# Walking Through a Minibinder Design against ZBED5

The target is ZBED5, in a sequence that may be only one domain of the protein. No one has measured binding here: the structures and the outcomes below all come from a structure prediction model.

Target sequence: MSKAKKRIYNDSYLEYGFSYITKDNLQLPQCVICFKTLSNDSLKPFQLKQHLQKTHPTLADKGREFFESKERQAKRCRLDASGHMHAQNHAIVEASYVASFRIAQSKKPHTIGETLIKPCMLDCASIVLGKPAEQKLRDISLSNNTVKRPY

Starting binder, 70 residues: SITLDDVIKRGERGLKEYAKYLTKNQVRILERMVRRMNRAKSMNRKFRLIMAFLPRIGFYGAQAAANHHQ

The binder sits on two helical stretches of the target, roughly M85 to A104 and T111 to L129, and on the loop between them. Binder helices 1 and 3 make nearly all the contacts. L4, V7, M43, F47, I50 and M51 cover a greasy patch around the target's V93, C124 and V128. Towards the other end, Y18 and I57 meet the target's I112, and A65 lies against its K107. R10 adds a salt bridge to the target's D123.

Each step below changes the current lead, meaning the best design so far.

## Step 1: L4F and R10K

Both mutations are in helix 1. L4 packs against the target's C124, I127 and V128. R10 pairs with D123, packs on C120 and hydrogen-bonds to the backbone of P119.

Benchmarked against the current lead, the L4F/R10K variant is predicted to rank about equally for binding, so the lead stays. The model gives no reliable placement for the new side chains. Perhaps the swap is tolerated because it keeps position 4 greasy and position 10 positive.

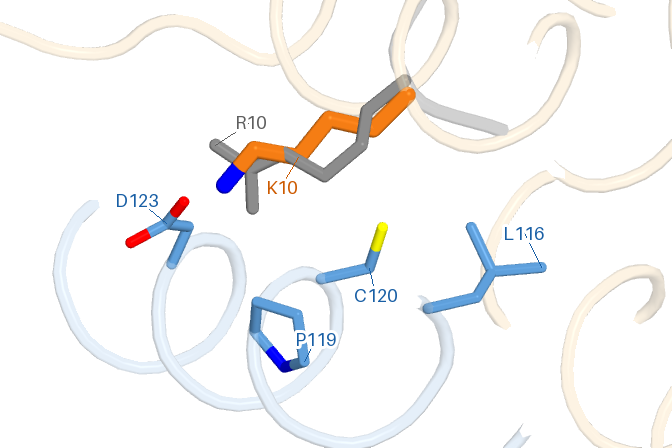
Binder mutation R10K beside target residues L116, P119, C120 and D123, with the old side chain gray, the new one orange and the target blue. Each close-up shows one of several predicted models, with close polar atoms joined by dashes; the description keeps to bonds found in a majority of the models.

## Step 2: Y18K and M51I

Y18, in helix 1, packs on the target's H110 and I112 and hydrogen-bonds to T115 and to the backbone of H110. M51, in helix 3, packs on I92, V93, M121 and C124.

Following Y18K and M51I, this binder is predicted to bind ZBED5 more weakly, and the lead is unchanged. Neither new contact can be read with confidence. Y18K may hurt by replacing an aromatic ring with a charged chain near I112, but the pair can't be separated.

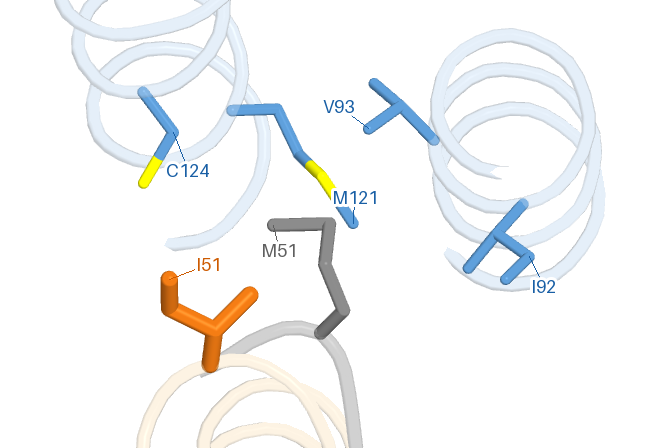
Binder mutation M51I beside target residues I92, V93, M121 and C124.

## Step 3: L4Y and Y18L

Here L4 again gives up its place against C124, I127 and V128, and Y18 its packing and hydrogen bonds around H110, I112 and T115.

If L4Y/Y18L is tested, the prediction is that it should come out behind the current lead, which stays. The new side chains have no dependable pose. One plausible cost is that leucine, though greasy, lacks the hydroxyl needed for Y18's hydrogen bonds.

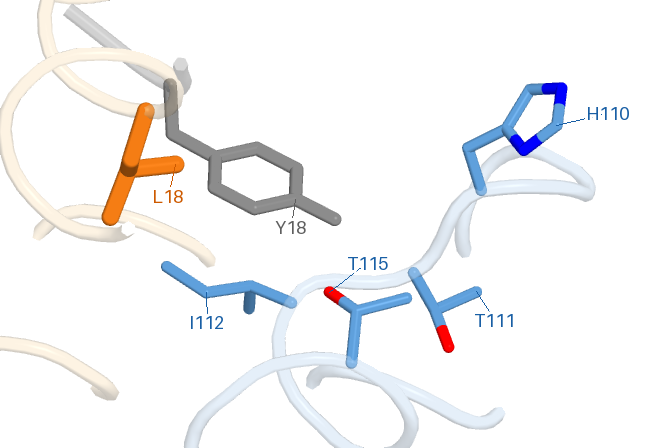
Binder mutation Y18L beside target residues H110, T111, I112 and T115.

## Step 4: R10V, Y21D and G58V

R10 holds its salt bridge to D123. Y21, in a loop, has no steady contact with the target, and G58, in helix 3, only grazes I103 and I117.

The R10V/Y21D/G58V variant shows poorer predicted binding, and the lead stays. The modelled contacts are too uncertain to interpret. Valine has no charge to offer D123, which may be part of the loss.

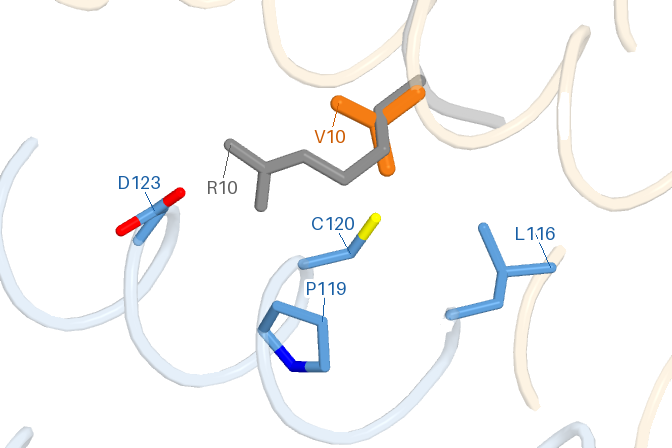
Binder mutation R10V beside target residues L116, P119, C120 and D123.

## Step 5: R48K, G61L and A65I

All three are in helix 3. R48 lightly touches the target's N89 and I92, G61 lightly touches K107, and A65 packs on K107.

Benchmarked against the current lead, the R48K/G61L/A65I variant is predicted to rank lower for binding, and it is set aside. Its new contacts are unresolved. The extra bulk of A65I beside K107 may be hard to fit, though the three mutations were made together.

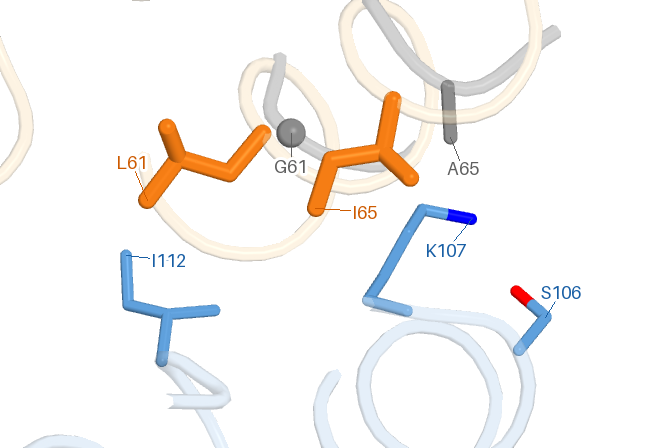
Binder mutations A65I and G61L beside target residues S106, K107 and I112.

## Step 6: Y18M and F47I

Y18 keeps its packing and hydrogen bonds near I112 in the lead. F47, in helix 3, packs on the target's N89, V93, C124 and V128.

Following Y18M and F47I, this binder is predicted to bind the target more weakly, so the lead stands. No trustworthy placement emerges for either residue. Both mutations remove an aromatic ring, and the smaller side chains may cover less of the target.

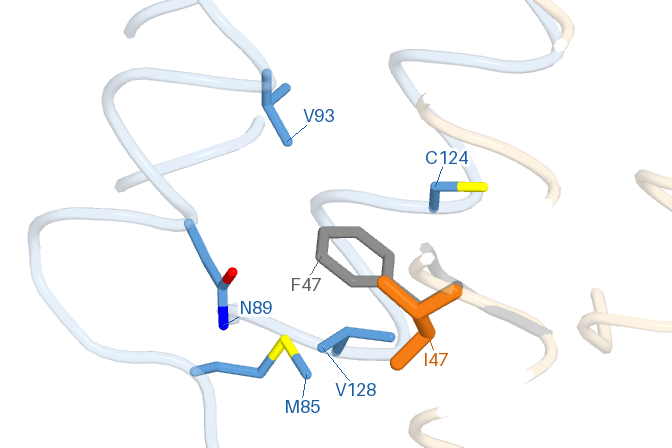
Binder mutation F47I beside target residues M85, N89, V93, C124 and V128.

## Step 7: Y21Q and N44S

Y21 has no steady contact with the target. N44, in helix 3, brushes S82 and M85.

If Y21Q/N44S is tested, it is expected to come out behind the current lead, which remains in place. The model leaves the new side chains unsettled, and with so little contact beforehand, the interface doesn't explain the drop.

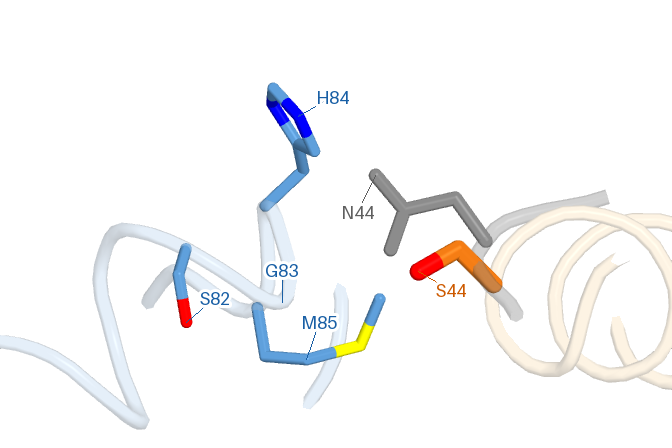
Binder mutation N44S beside target residues S82, G83, H84 and M85.

## Step 8: G58A, F59E and H68E

These sit in the later part of helix 3. G58 grazes the target's I103 and I117, F59 grazes I103, and H68 touches nothing steadily.

The G58A/F59E/H68E variant shows better predicted binding and becomes the current lead, carrying all three mutations forward. The pose shifts: A58 packs on I117, E59 on R102, and E68 forms a salt bridge with K108, while P55 loses S96. The likely benefit is negative charge placed near positive target residues, though the mutations aren't tested singly.

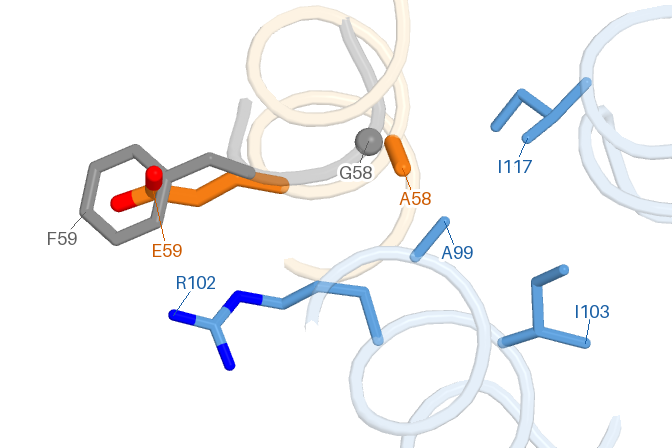
Binder mutations G58A and F59E beside target residues A99, R102, I103 and I117.

## Step 9: V7F, G11D and E59S

V7 packs on the target's C120 and C124, G11 lightly touches L116, and E59 packs on R102.

Benchmarked against the current lead, the V7F/G11D/E59S variant is predicted to rank far lower for binding, so E59 and its neighbors stay. The model cannot place the replacements firmly. G11D brings a charge close to greasy L116, a possible source of trouble.

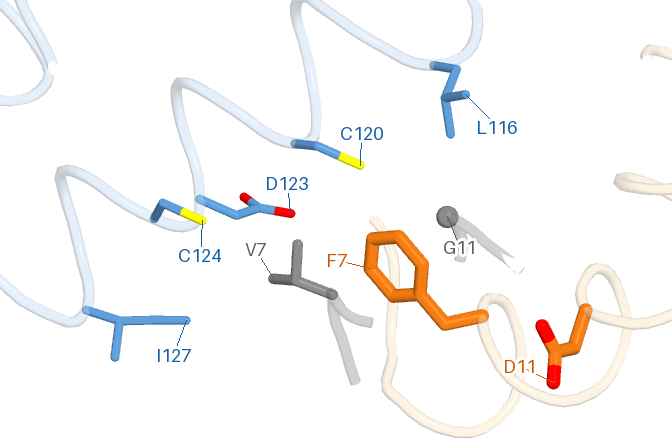
Binder mutations V7F and G11D beside target residues L116, C120, D123, C124 and I127.

## Step 10: M43Y, M51D and A58W

M43 packs on the target's V128, M51 on I92, A95, M121 and C124, and A58 on I117.

Following M43Y, M51D and A58W, this binder is predicted to bind the target much more weakly, and the lead is kept. The new contacts are not credible enough to describe. M51D probably suffers from putting a charge among nonpolar neighbors, but its share of the loss is unknown.

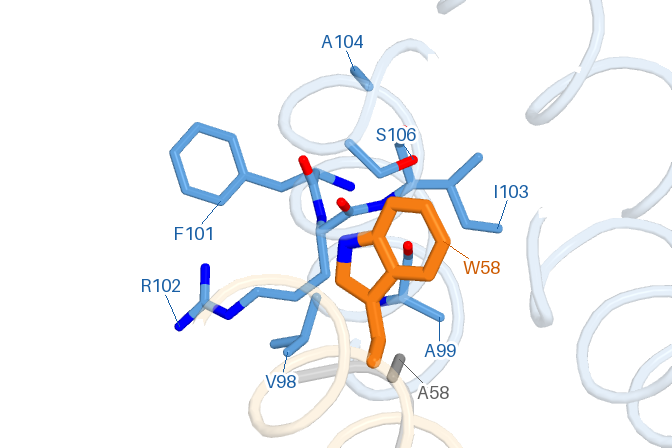
Binder mutation A58W beside target residues V98, A99, F101, R102, I103, A104 and S106.

## Step 11: M51I and E68D

M51 packs on the same four residues as in the previous step, and E68 holds its salt bridge to K108.

If M51I/E68D is tested, the prediction puts it about level with the current lead, which stays as it is. I51 now packs on A91 and I92, D68 has no steady contact, and V7 loses C124. Isoleucine is still nonpolar, which may be why the change at 51 is tolerated.

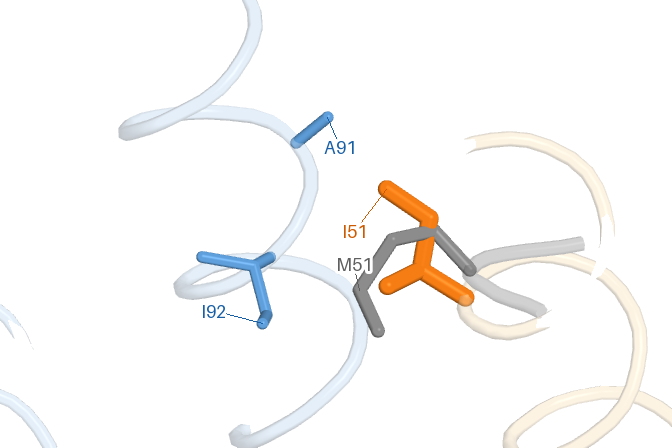
Binder mutation M51I beside target residues A91 and I92.

## Step 12: I2V, L4E and L54V

I2, in the loop before helix 1, lightly touches D123 and I127. L4 packs on C124, I127 and V128, and L54, in helix 3, on I117, C120 and M121.

The I2V/L4E/L54V variant shows much poorer predicted binding, and none of it is kept. Its side chains find no reliable home. L4E would put a negative charge in a greasy pocket, a likely penalty.

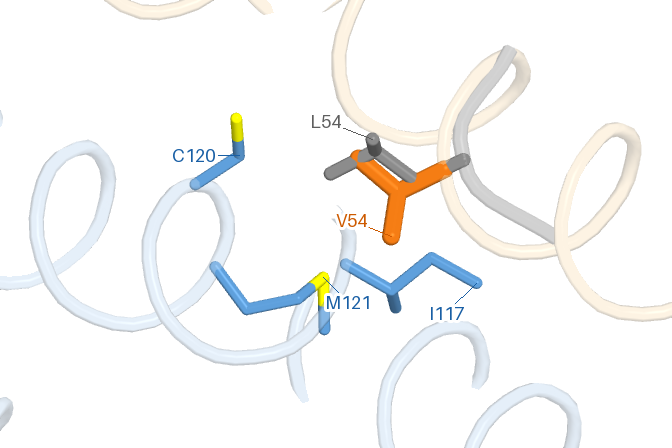
Binder mutation L54V beside target residues I117, C120 and M121.

## Step 13: Y18M and F47N

In the current lead, Y18 packs on I112, hydrogen-bonds to that residue's backbone and also bonds to T115. F47 packs on Q88, I92, C124 and V128.

Benchmarked against the current lead, the Y18M/F47N variant is predicted to rank far lower for binding, so the lead survives. The new poses can't be trusted. Asparagine is small and polar, apparently a poor stand-in for a phenyl ring here.

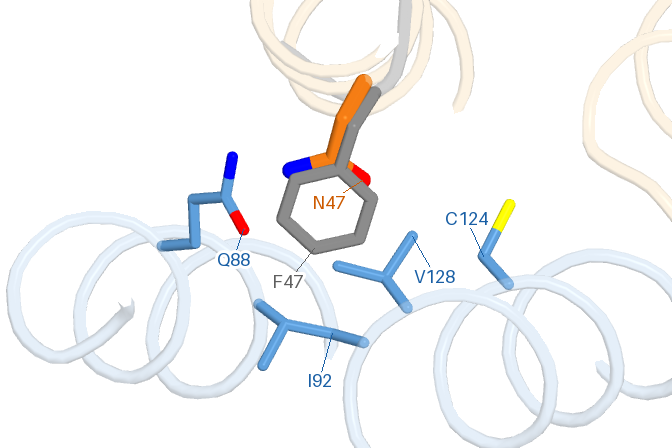
Binder mutation F47N beside target residues Q88, I92, C124 and V128.

## Step 14: R10Y, P55Y and A58F

R10 packs on C120 and pairs with D123. P55, in helix 3, packs on A95 and V98, and A58 on I117.

Following R10Y, P55Y and A58F, this binder is predicted to bind ZBED5 far more weakly, and the lead holds. The model offers no firm contacts. Large rings at 55 and 58 may simply need more room than the interface has.

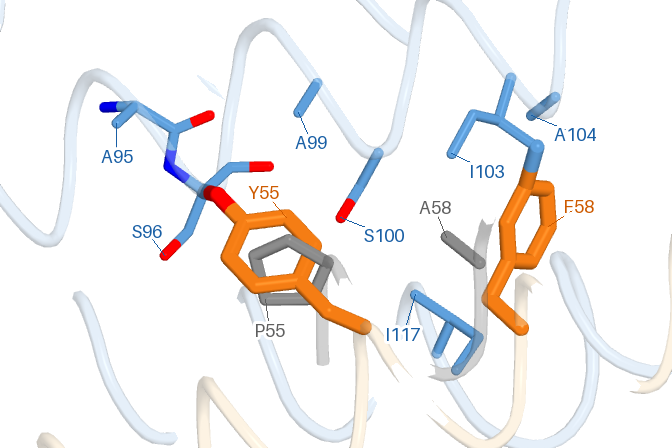
Binder mutations P55Y and A58F beside target residues A95, S96, A99, S100, I103, A104 and I117.

## Step 15: G11I and K16A

Both are in helix 1. G11 lightly touches L116, and K16 has no steady contact with the target.

If G11I/K16A is tested, it is predicted to come out ahead of the current lead, and both mutations are carried forward. I11 lightly touches L116 and C120, while A16 still touches nothing. Elsewhere, F47 gains N89, A58 gains I103, and the backbone of M51 hydrogen-bonds to S96. A nonpolar residue suits L116 and C120, but such light contact explains only part of the gain at best.

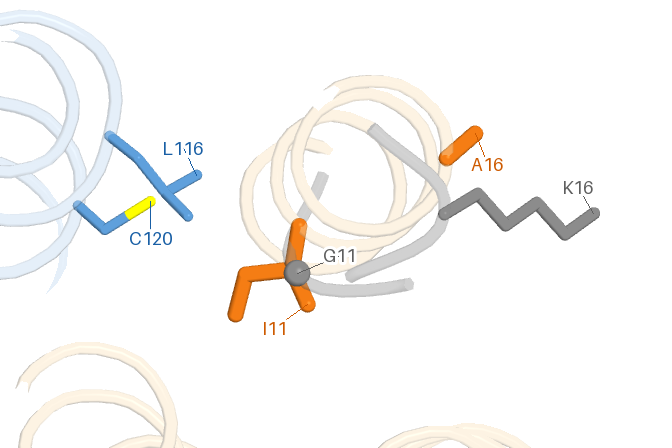
Binder mutations G11I and K16A beside target residues L116 and C120.

## Step 16: F53Y and G61M

Both are in helix 3, and neither F53 nor G61 has a steady contact with the target in the current lead.

The F53Y/G61M variant shows much better predicted binding and becomes the current lead, with both mutations kept. M61 packs on I112 and L116, while Y53 still makes no contact. R48 gains I92, A58 gains I117 and A62 gains A104. Y18 loses its bond to T115, and L54 loses I117 and C120. The new greasy contact from M61 is the likeliest contributor, though F53Y came with it.

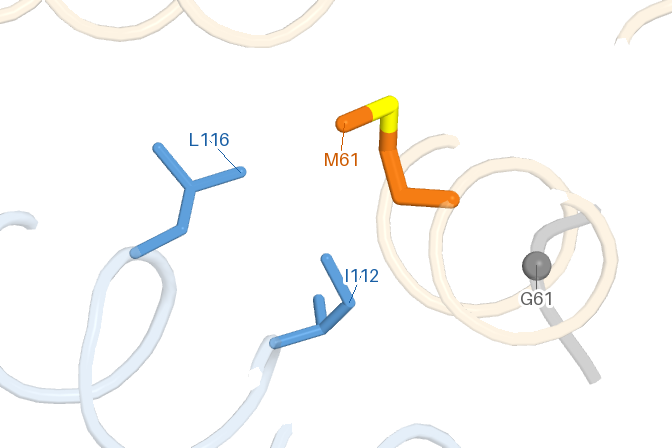
Binder mutation G61M beside target residues I112 and L116.

## Step 17: I2G, F47A and L54R

I2 packs on I127, F47 on N89, V93, C124 and V128, and L54 on M121.

Benchmarked against the current lead, the I2G/F47A/L54R variant is predicted to rank far lower for binding, and the lead stays. No convincing new contacts appear. All three mutations give up nonpolar surface, which this part of the target seems to need.

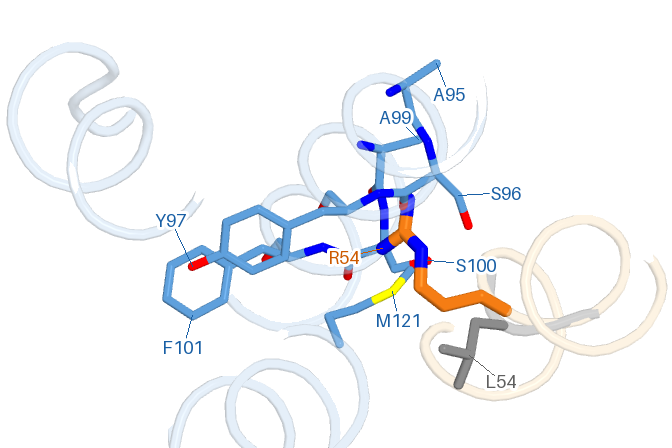
Binder mutation L54R beside target residues A95, S96, Y97, A99, S100, F101 and M121.

## Step 18: I2F, V7Y and F47Y

I2 packs on I127, V7 on C120 and C124, and F47 on its usual four residues, N89, V93, C124 and V128.

Following I2F, V7Y and F47Y, this binder is predicted to bind the target far more weakly, so the lead is unchanged. The whole pose differs: F2 packs on H90 and pairs backbone to backbone with M85, Y7 packs on V93, and Y47 on C77 and V93. Larger or more polar side chains may no longer fit the original arrangement.

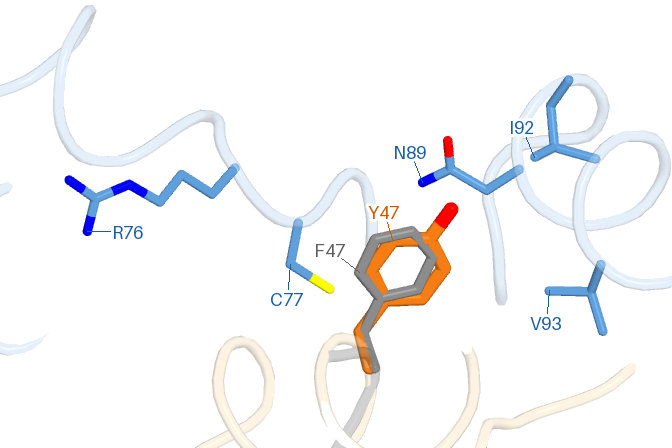
Binder mutation F47Y beside target residues R76, C77, N89, I92 and V93.

## Step 19: L4F, N44Y and F47Y

L4 packs on C124, I127 and V128. N44 hydrogen-bonds to N89, and F47 packs on N89, V93, C124 and V128.

If L4F/N44Y/F47Y is tested, the model expects it to come out far behind the current lead, which stands. F4 keeps all of L4's contacts. Y44 moves to F35 and C77, and Y47 to M85 and V128. R48 loses N89 and I92, and M43 loses V128, outweighing small gains by R10, I11 and L54. Tyrosine's added hydroxyl may sit badly at the greasy position 47.

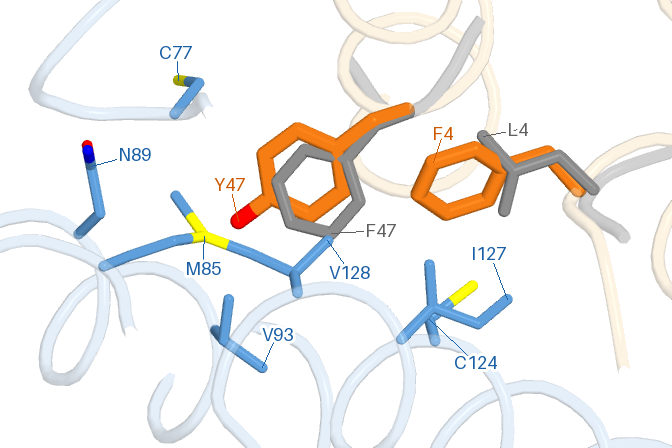
Binder mutations F47Y and L4F beside target residues C77, M85, N89, V93, C124, I127 and V128.

## The best design

The best design overall is the lead from Step 16. It carries G11I, K16A, F53Y, G58A, F59E, G61M and H68E, and is predicted to bind far better than the start.

Final sequence: SITLDDVIKRIERGLAEYAKYLTKNQVRILERMVRRMNRAKSMNRKFRLIMAYLPRIAEYMAQAAANEHQ

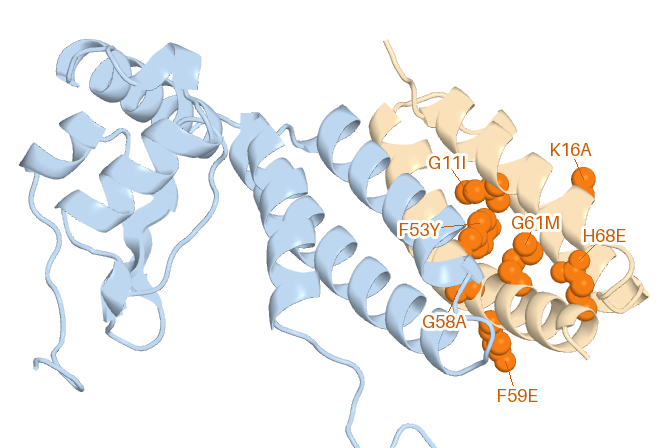
The whole complex, with the target pale blue, the binder pale orange and the side chains that differ from the start shown as orange spheres.

## What this target wants from a binder

The predictions favor a continuous nonpolar face. Binder residues L4, V7, M43, F47, I50, M51 and L54 cover the target's I92, V93, M121, C124, I127 and V128. Position 47 looks the most demanding: isoleucine, asparagine, alanine and tyrosine all appear in weaker variants, though never alone, so phenylalanine is the safe choice. Position 4 accepts phenylalanine in one level variant, while tyrosine and glutamate appear only in losing ones. Position 51 seems to accept isoleucine, but aspartate came with a large loss.

At the other end, M61 meets I112 and L116, and a small alanine at 58 fits beside S100, I103 and I117. Valine, phenylalanine and tryptophan at 58 all sit in losing groups. Keep Y18 aromatic: lysine, leucine and methionine each accompany a loss, even though the final pose retains only its packing on I112.

Charge belongs at the edges. A positive residue at 10 is favored, since lysine came out level and valine and tyrosine did not. Acidic residues near R102 and K108 arrived with a gain, yet losing the K108 salt bridge in Step 11 cost little, so that bridge looks optional.

Avoid charge within the greasy patch and large side chains where the helices pass close. Most mutations were tested in groups, so these lessons are best treated as hypotheses to test one at a time.